# A helical minibinder against a DUF5655 domain

A tryptophan sits on one strand of the binding site in our target, a DUF5655 domain-containing protein from Desulfovibrio. Around it the strands carry both charged and hydrophobic side chains, and a proline-containing loop borders the site.

Target sequence: MNNSQQEFEAFLQAWEEDQLKLKPYCLKLYETLKQNQQIIFDYKARPNVSYSLRASFTQAKGKFSSRPLFVLLDIIDDEPESRWLSVCFYADMINDQDELGDFVPKGLLGEDALCFNLDEENANLLEYVVKRLNEAINNAK

Starting binder, 66 residues in three helices: REERRRRLEELVEEEEELIAEADDISLEELEERAEKLIKEARELAAAAFREQLYDLLEEEIERRAR

This is the structural model for those sequences.
């Protein structure tokens, strides 16, 4: 476990449940990533703006191995009592069949990307995003 | 919806202009213009764009410090 992962977990422990109840959604996404020991994290804290977790593989060998991340998990902290999540993938690493994602302006590092905003209680959307996350994990290997 | 799309296009254009001019302006001016773009990205819920703009600004600050 690298230093970024330790810092992110400390942030998660400090996150007291708020009115939007989205910490469990963040935990679900993080636990999905954490199950694979080959995934490493790059964490950037910007208090009152965002807490950003970027995931990559230590020894990616596939078609997309030149990419420095395969998912960006952003915890939006503009209002610390009402944090919400933005989960962004490269568009060609997922199948957004229901067209629920929004294209990221200028993409991720210049490549087309889709972002999913988890900003209210919506268990079906969380389930959908978890499936997209597993697709991205599988493609990033 | 169409208005949000138009504002996003303008945001992208303004960022490209800032990047193109970055070597020719003071750090103070760079930070002021970047903060304006960051505020607009917040209003448009363009989280990944905003996150990457912060990364670019921090990289430029480090570059000038060398």
């Amino acid at each position: 476990m690298n230093n970024s992962q330790q810092e992110f977990e400390a942030f998660l422990q400090a996150w007291e449940e708020d009115q939007l109840k989205l910490k469990p959604y963040c935990l679900k996404l993080y636990e999905t990533l954490k199950q694979n020991q080959q995934i490493i994290f790059d964490y950037k804290a910007r208090p009152n703006v965002s807490y950003s977790l970027r995931a990559s593989f230590t020894q990616a060998k596939g078609k997309f191995s030149s990419r420095p991340l395969f998912v960006l998990l952003d915890i939006i902290d503009d209002e610390p009592e009402s944090r919400w999540l933005s989960v962004c993938f490269y568009a060609d690493m997922i199948n957004d069949q229901d067209e629920l994602g929004d294209f990221v302006p200028k993409g991720l590092l210049g490549e087309d990307a889709l972002c999913f905003n988890l900003d209210e209680e919506n268990a079906n959307l969380l389930e959908y995003v978890v499936k997209r996350l597993n697709e991205a994990i599988n493609n990033a290997k | 919806r169409e208005e949000r799309r138009r504002r996003l296009e303008e945001l992208v254009e303004e960022e490209e202009e800032l990047i193109a001019e970055a070597d020719d302006i003071s750090l103070e001016e760079l930070e002021e213009r970047a903060e304006k773009l960051i505020k607009e990205a917040r209003e448009l819920a363009a989280a990944a764009f905003r996150e990457q703009l912060y990364d670019l600004l921090e990289e430029e600050i480090e570059r000038r410090a060398r």

Every structure and binding outcome here comes from prediction, and none from experiment. Each mutant is made from the best design so far, the incumbent, and is compared with it.

## The third helix and its neighbours

Can you tell me whether alanine in place of Phe49, glutamine in place of Glu51 and asparagine in place of Gln52 together weaken or strengthen the binder's grip? They are predicted to weaken it greatly, leaving no reliable binding position. In the incumbent, Phe49 rests on the target's Pro105 and Lys106, Glu51 forms salt bridges with its Arg46 and Arg54, and Gln52 hydrogen-bonds to its backbone at Gly107 and Leu109. Bulk, charge and reach go at once, so we cannot blame any one mutation.

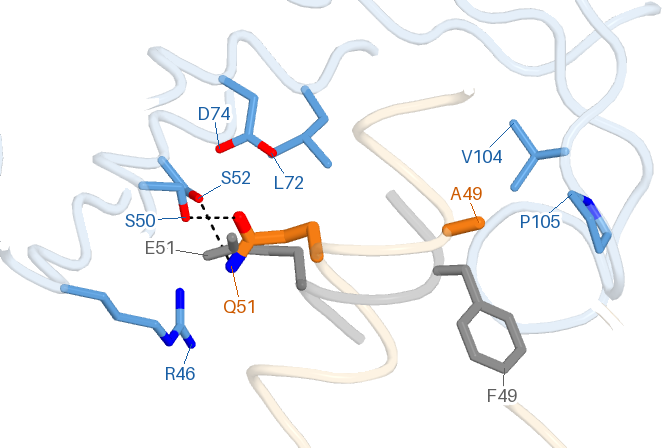
Glutamine in place of Glu51 and alanine in place of Phe49 near the target's Arg46, Ser52 and Pro105, with old side chains gray, new ones orange and target residues blue. Only one of the repeated predictions is pictured each time, with dashes for its possible hydrogen bonds; the text follows the consensus of the predictions, so the two can differ.

Does combining methionine in place of Val12, lysine in place of Arg42 and glutamate in place of Arg50 reduce binding? Yes, predicted binding falls steeply, and the complex becomes uncertain. Val12 normally touches the target's Lys106, while both arginines pair with its Asp78. Facing that aspartate with a glutamate could be repulsive, though the mutant does not isolate this effect.

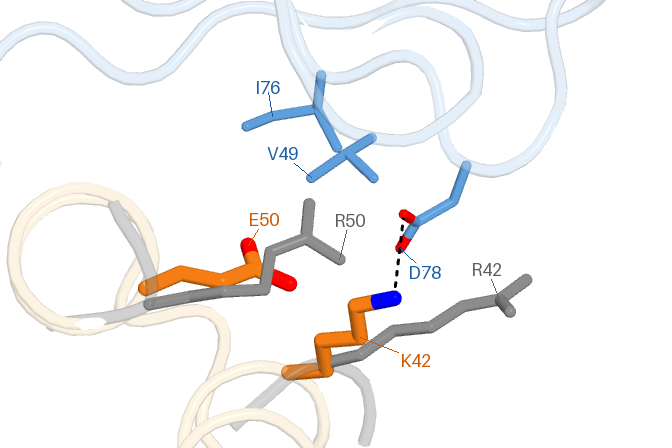
Lysine in place of Arg42 and glutamate in place of Arg50, with the target's Val49, Ile76 and Asp78.

Would leucine in place of Arg42, on its own, hurt how the binder sticks? Yes, it is predicted to hurt. This second-helix position still touches the target's Asp78 but loses the salt bridge. In this setting, a new contact between the binder's Ala48 and the target's Cys88 apparently cannot make up the difference.

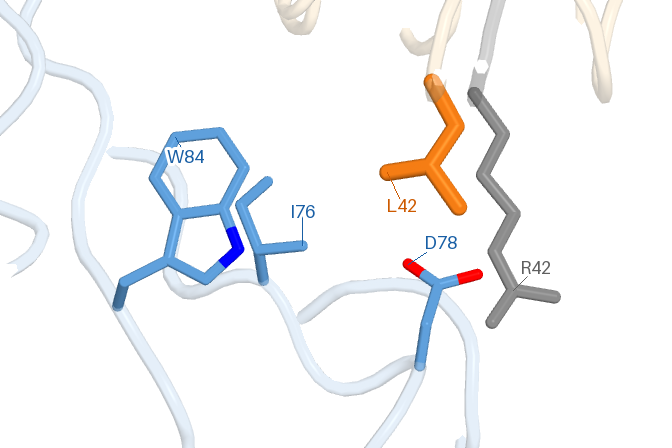
Leucine in place of Arg42, with the target's Ile76, Asp78 and Trp84.

Does a mutant with threonine in place of Arg42, aspartate in place of Phe49 and aspartate in place of Tyr54 retain, exceed or fall short of the incumbent's binding? It falls far short in the prediction, with no dependable placement. It gives up Arg42's partnership with the target's Asp78 and both aromatic rings, including the one Tyr54 lays against the target's Arg46 and Val49. Short, charged aspartates are probably poor substitutes for such broad surfaces.

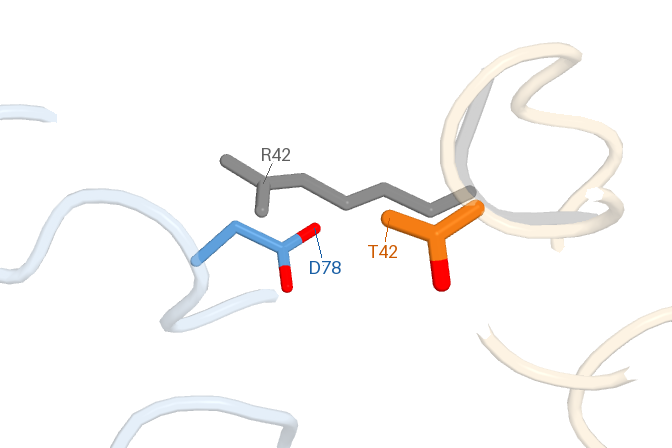
Threonine in place of Arg42 near the target's Asp78, with the mutant laid onto the incumbent's pose.

Could leucine in place of Glu51, histidine in place of Gln52 and glutamate in place of Asp55 weaken the interaction? Yes, they likely weaken it severely, and no convincing complex emerges. Glu51 and Asp55 both pair with the target's Arg46 and Arg54, and Glu51 also hydrogen-bonds to its Ser50 and Ser52. Leucine can do neither job, although the changes at 52 and 55 may share the responsibility.

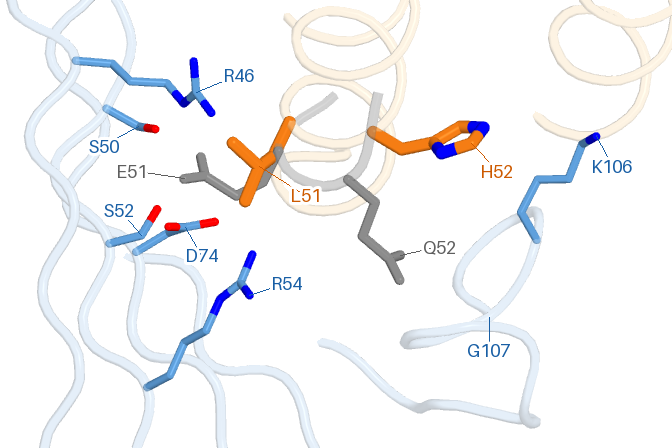
Leucine in place of Glu51 and histidine in place of Gln52, with the target's Arg46, Arg54 and Gly107.

## The target's loop around Lys106

What verdict would you give lysine in place of Gln52? Strongly unfavourable: predicted binding drops and the binder finds no clear seat. Glutamine's neutral amide bonds to the target's backbone at Gly107 and Leu109, while the side chain leans on Leu108. Lysine cannot accept a hydrogen bond, and its charge may be unwelcome against this largely nonpolar stretch.

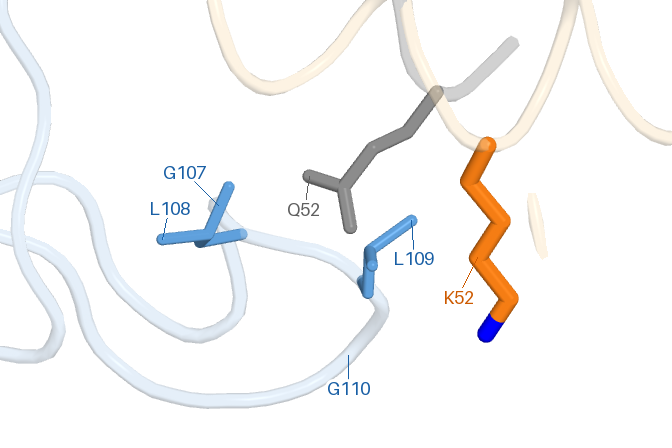
Lysine in place of Gln52, with the target's Gly107, Leu108 and Leu109.

Does glutamine in place of Glu16 loosen or tighten the grip? It loosens it, by the computation. Glu16, on the first helix, only grazes the target's Lys106, and glutamine makes no lasting contact. Lost electrostatic attraction is a possibility, but so faint a contact explains little.

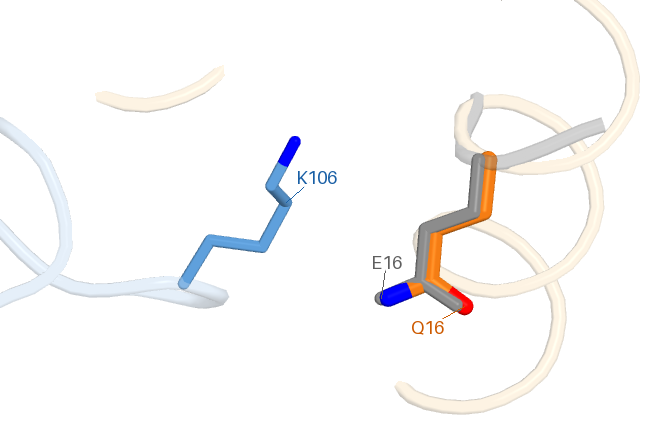
Glutamine in place of Glu16, with the target's Lys106.

Does glutamate in place of Gln52 reduce binding? Yes, it reduces predicted binding. Glutamate keeps the hydrogen bond to the target's Leu109 backbone but loses the one to Gly107, plausibly because it has no amide hydrogen to donate. Elsewhere, the binder's Ala47 and Ala48 lose their contacts with the target's Ile76 and Val104, and Glu16 takes over from Glu15 as the partner of Lys106.

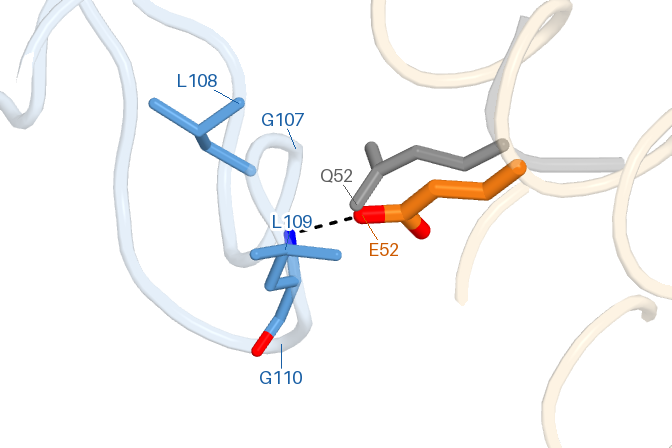
Glutamate in place of Gln52, with the target's Gly107, Leu108 and Leu109.

## The start of the third helix

Would lysine in place of Arg50 hurt binding? No, it likely has no real effect, and the incumbent stays. The binder does shift, however. Arginine bonds to the target's Val49 backbone and Asp78, whereas lysine reaches its Ser52 and Asp74, close to the like charge of Arg46. One acidic partner seems to compensate for another.

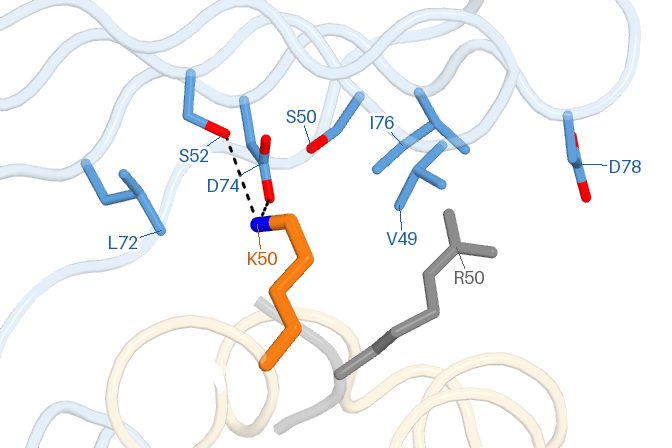
Lysine in place of Arg50, with the target's Val49, Ser52, Asp74 and Asp78.

With leucine in place of Phe49, does the binder match, exceed or fall short of the incumbent? It exceeds it in predicted binding and becomes the new incumbent. The ring lay on the target's Pro105 and Lys106, while leucine settles against Gly107. The binder's Arg4 gains a salt bridge to the target's Asp102, Glu16 replaces Glu15 at Lys106, and Leu8 loses its contact with Pro105. A smaller hydrophobic side chain may let the binder sit more comfortably against the loop.

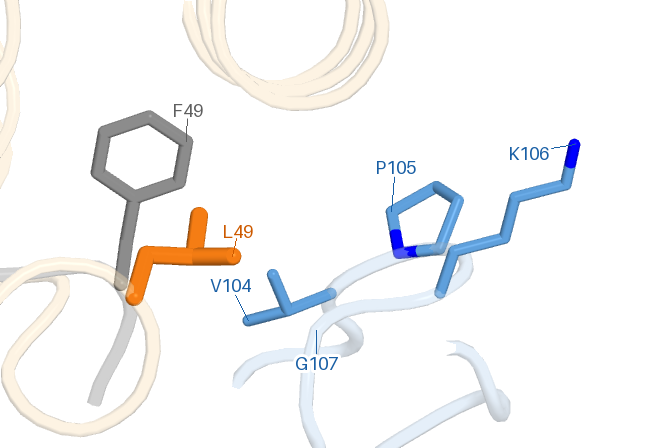
Leucine in place of Phe49, with the target's Val104, Pro105, Lys106 and Gly107.

Could glutamine in place of Ala48, valine in place of Leu49 and lysine in place of Glu58 weaken the interaction? Yes, they likely weaken it greatly, and the binder's placement becomes unreliable. Glutamine may crowd the target's Cys88, where Ala48 rests, and valine may not reach its Gly107. Lysine puts a positive charge where Glu58 paired with the target's Arg46. Any of these could matter.

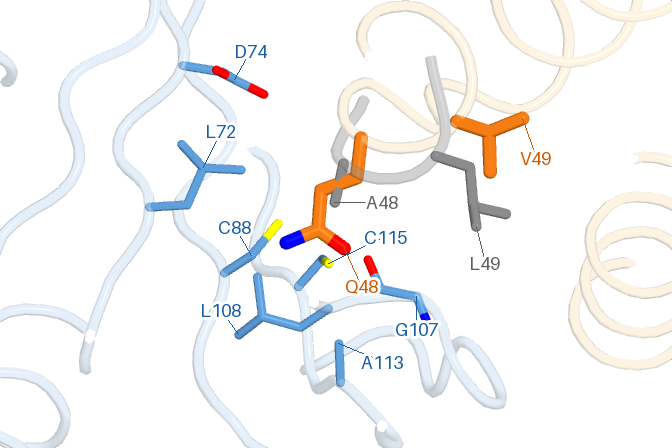
Glutamine in place of Ala48 and valine in place of Leu49, with the target's Cys88, Gly107 and Leu108.

## The first two helices and the turn that follows

How would you judge valine in place of Arg5, alanine in place of Ile38 and leucine in place of Arg42, all together? Favourable: predicted binding goes up, and this mutant becomes the incumbent. Valine keeps position 5 on the target's Pro105, and position 38 has no steady target contact before or after. Leu42 leaves Asp78 for the target's hydrophobic Ile76 and Trp84. Meanwhile, the binder's Arg4 trades its salt bridge for a hydrogen bond to the target's Phe103 backbone, and Leu8 regains Pro105.

Recall that leucine at 42 scored a predicted loss when introduced alone into the starting design. Its value appears to depend on its surroundings, which now include Leu49, and none of the three mutations can claim the gain alone.

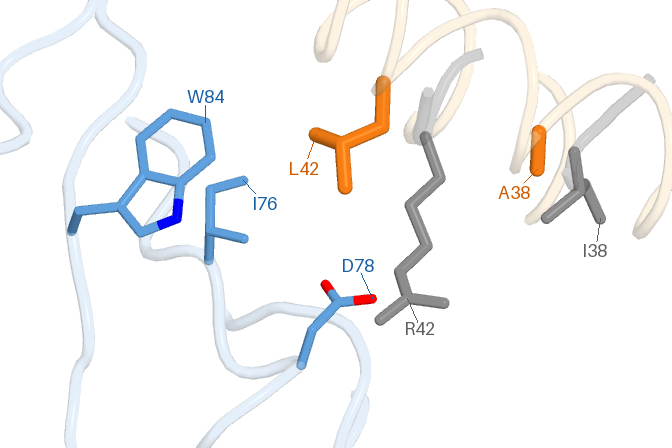
Leucine in place of Arg42 and alanine in place of Ile38, with the target's Ile76, Asp78 and Trp84.

Can you say whether glutamate in place of Ala45 weakens or strengthens the grip? It weakens the modelled grip. Ala45, in the turn before the third helix, touches the target's Asp102, so glutamate brings like charges together. Repulsion is the probable cause, and the binder's Leu8 also loses contact with the target's Val104.

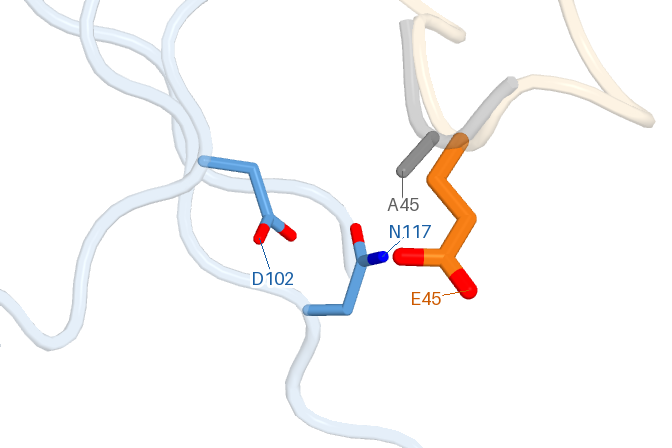
Glutamate in place of Ala45, with the target's Asp102 and Asn117.

Do lysine in place of Arg4, tryptophan in place of Ala46 and leucine in place of Ala48 reduce binding? Yes, the predicted loss is large, with no trustworthy arrangement of the two proteins. Arg4 bonds to the target's Phe103 backbone, and the two alanines lie against its Val104 and Cys88. Much larger side chains may not fit there, though we cannot separate crowding from the loss of arginine.

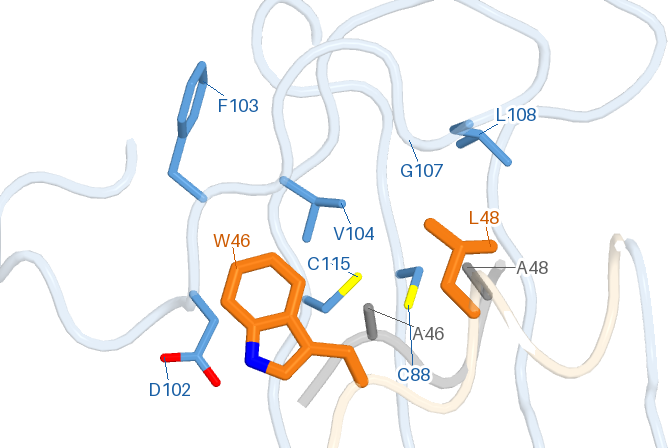
Leucine in place of Ala48 and tryptophan in place of Ala46, with the target's Cys88, Phe103 and Val104.

## Contacts along the strands and loop

Would serine in place of Ala48 hurt how the binder sticks? No, little change is expected, and alanine is kept. Serine is small enough to stay against the target's Cys88 and adds a hydrogen bond to its Gly107 backbone. The binder's Gln52 loses its own bond to Gly107, so the exchange may simply cancel out.

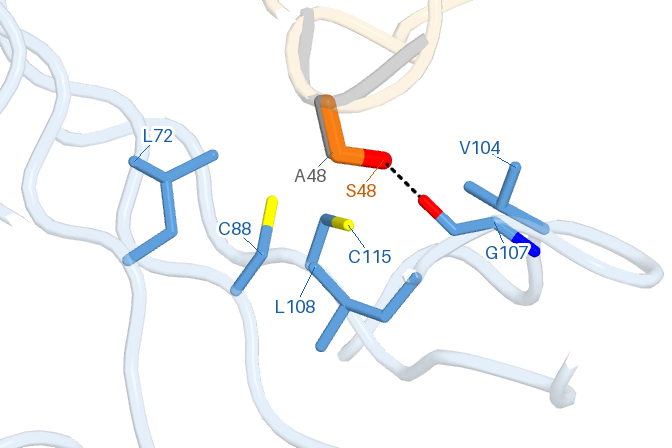
Serine in place of Ala48, with the target's Cys88, Val104 and Gly107.

Does a mutant with phenylalanine in place of Val5, leucine in place of Ala47 and methionine in place of Gln52 retain, exceed or fall short of the incumbent's binding? It roughly retains it in the prediction, and is not carried forward. Phe5 adds the target's Phe103 to its Pro105 contact. Leu47 reaches the target's Ile76, Trp84 and Ser86, but Leu42 loses Ile76 and Trp84. Met52 touches the target's Leu109 without glutamine's hydrogen bonds. Those bonds are thus dispensable in this combination, perhaps because new packing offsets their loss.

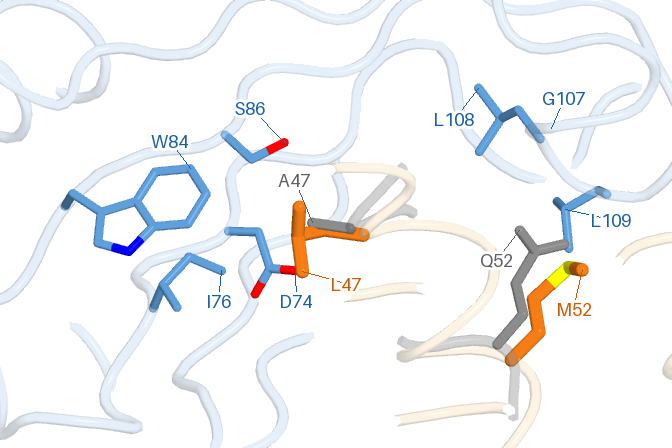
Methionine in place of Gln52 and leucine in place of Ala47, with the target's Ile76, Trp84, Ser86 and Leu109.

Could isoleucine in place of Leu8 weaken the interaction? Unlikely; predicted binding stays similar, and the incumbent stands. Both side chains cover the target's Val104 and Pro105, which suggests that either hydrophobic shape serves here.

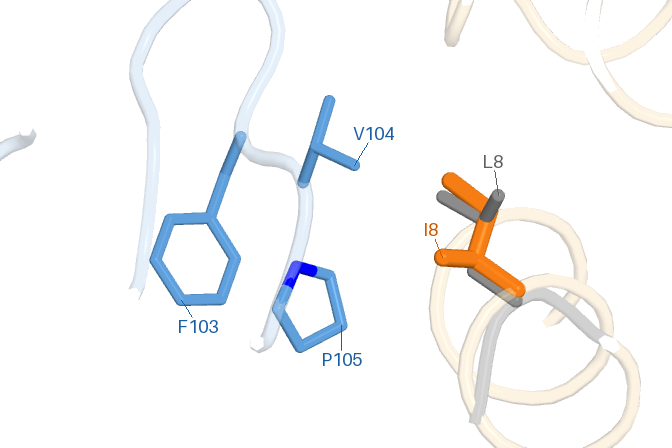
Isoleucine in place of Leu8, with the target's Phe103, Val104 and Pro105.

## What the target wants

The best design carries Val5, Ala38, Leu42 and Leu49. Its modelled interface is confident, and it is predicted to bind far better than the starting design.

Its sequence: REERVRRLEELVEEEEELIAEADDISLEELEERAEKLAKEALELAAAALREQLYDLLEEEIERRAR

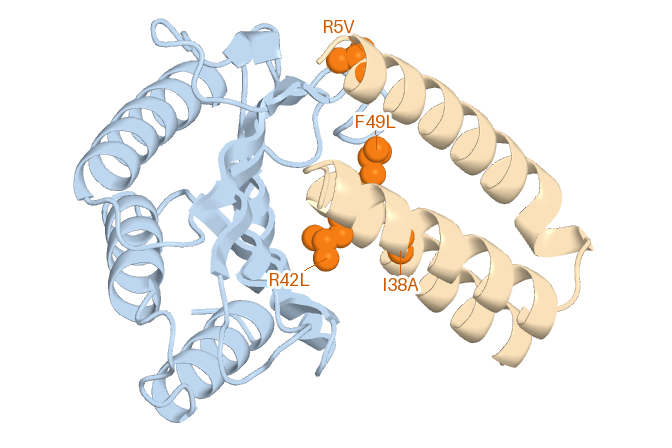
The whole final complex, with the target pale blue, the binder pale orange and the side chains that differ from the start as orange spheres.

The predictions favour an acidic face on the third helix, where Glu51, Asp55 and Glu58 meet the target's Lys44, Arg46 and Arg54, with Tyr54 alongside. The evidence for these positions comes from contacts and combined mutations. Position 50 suits a positive side chain, either arginine or lysine.

Along the target's loop, the models favour leucine over phenylalanine at 49, hydrophobic side chains at 5, 8 and 12, and glutamate at 16 opposite Lys106. Position 52 suits a neutral side chain: glutamine bonds to the target's backbone, and methionine is tolerated in combination. The target's Ile76 and Trp84 accept leucine from position 42 or 47, though leucine at 42 depends on context.

The predictions argue against either charge at 52 and against an acid at 45, beside the target's Asp102. More tentatively, they favour keeping 46 and 48 small, since larger side chains there appear only in mutants with large predicted losses.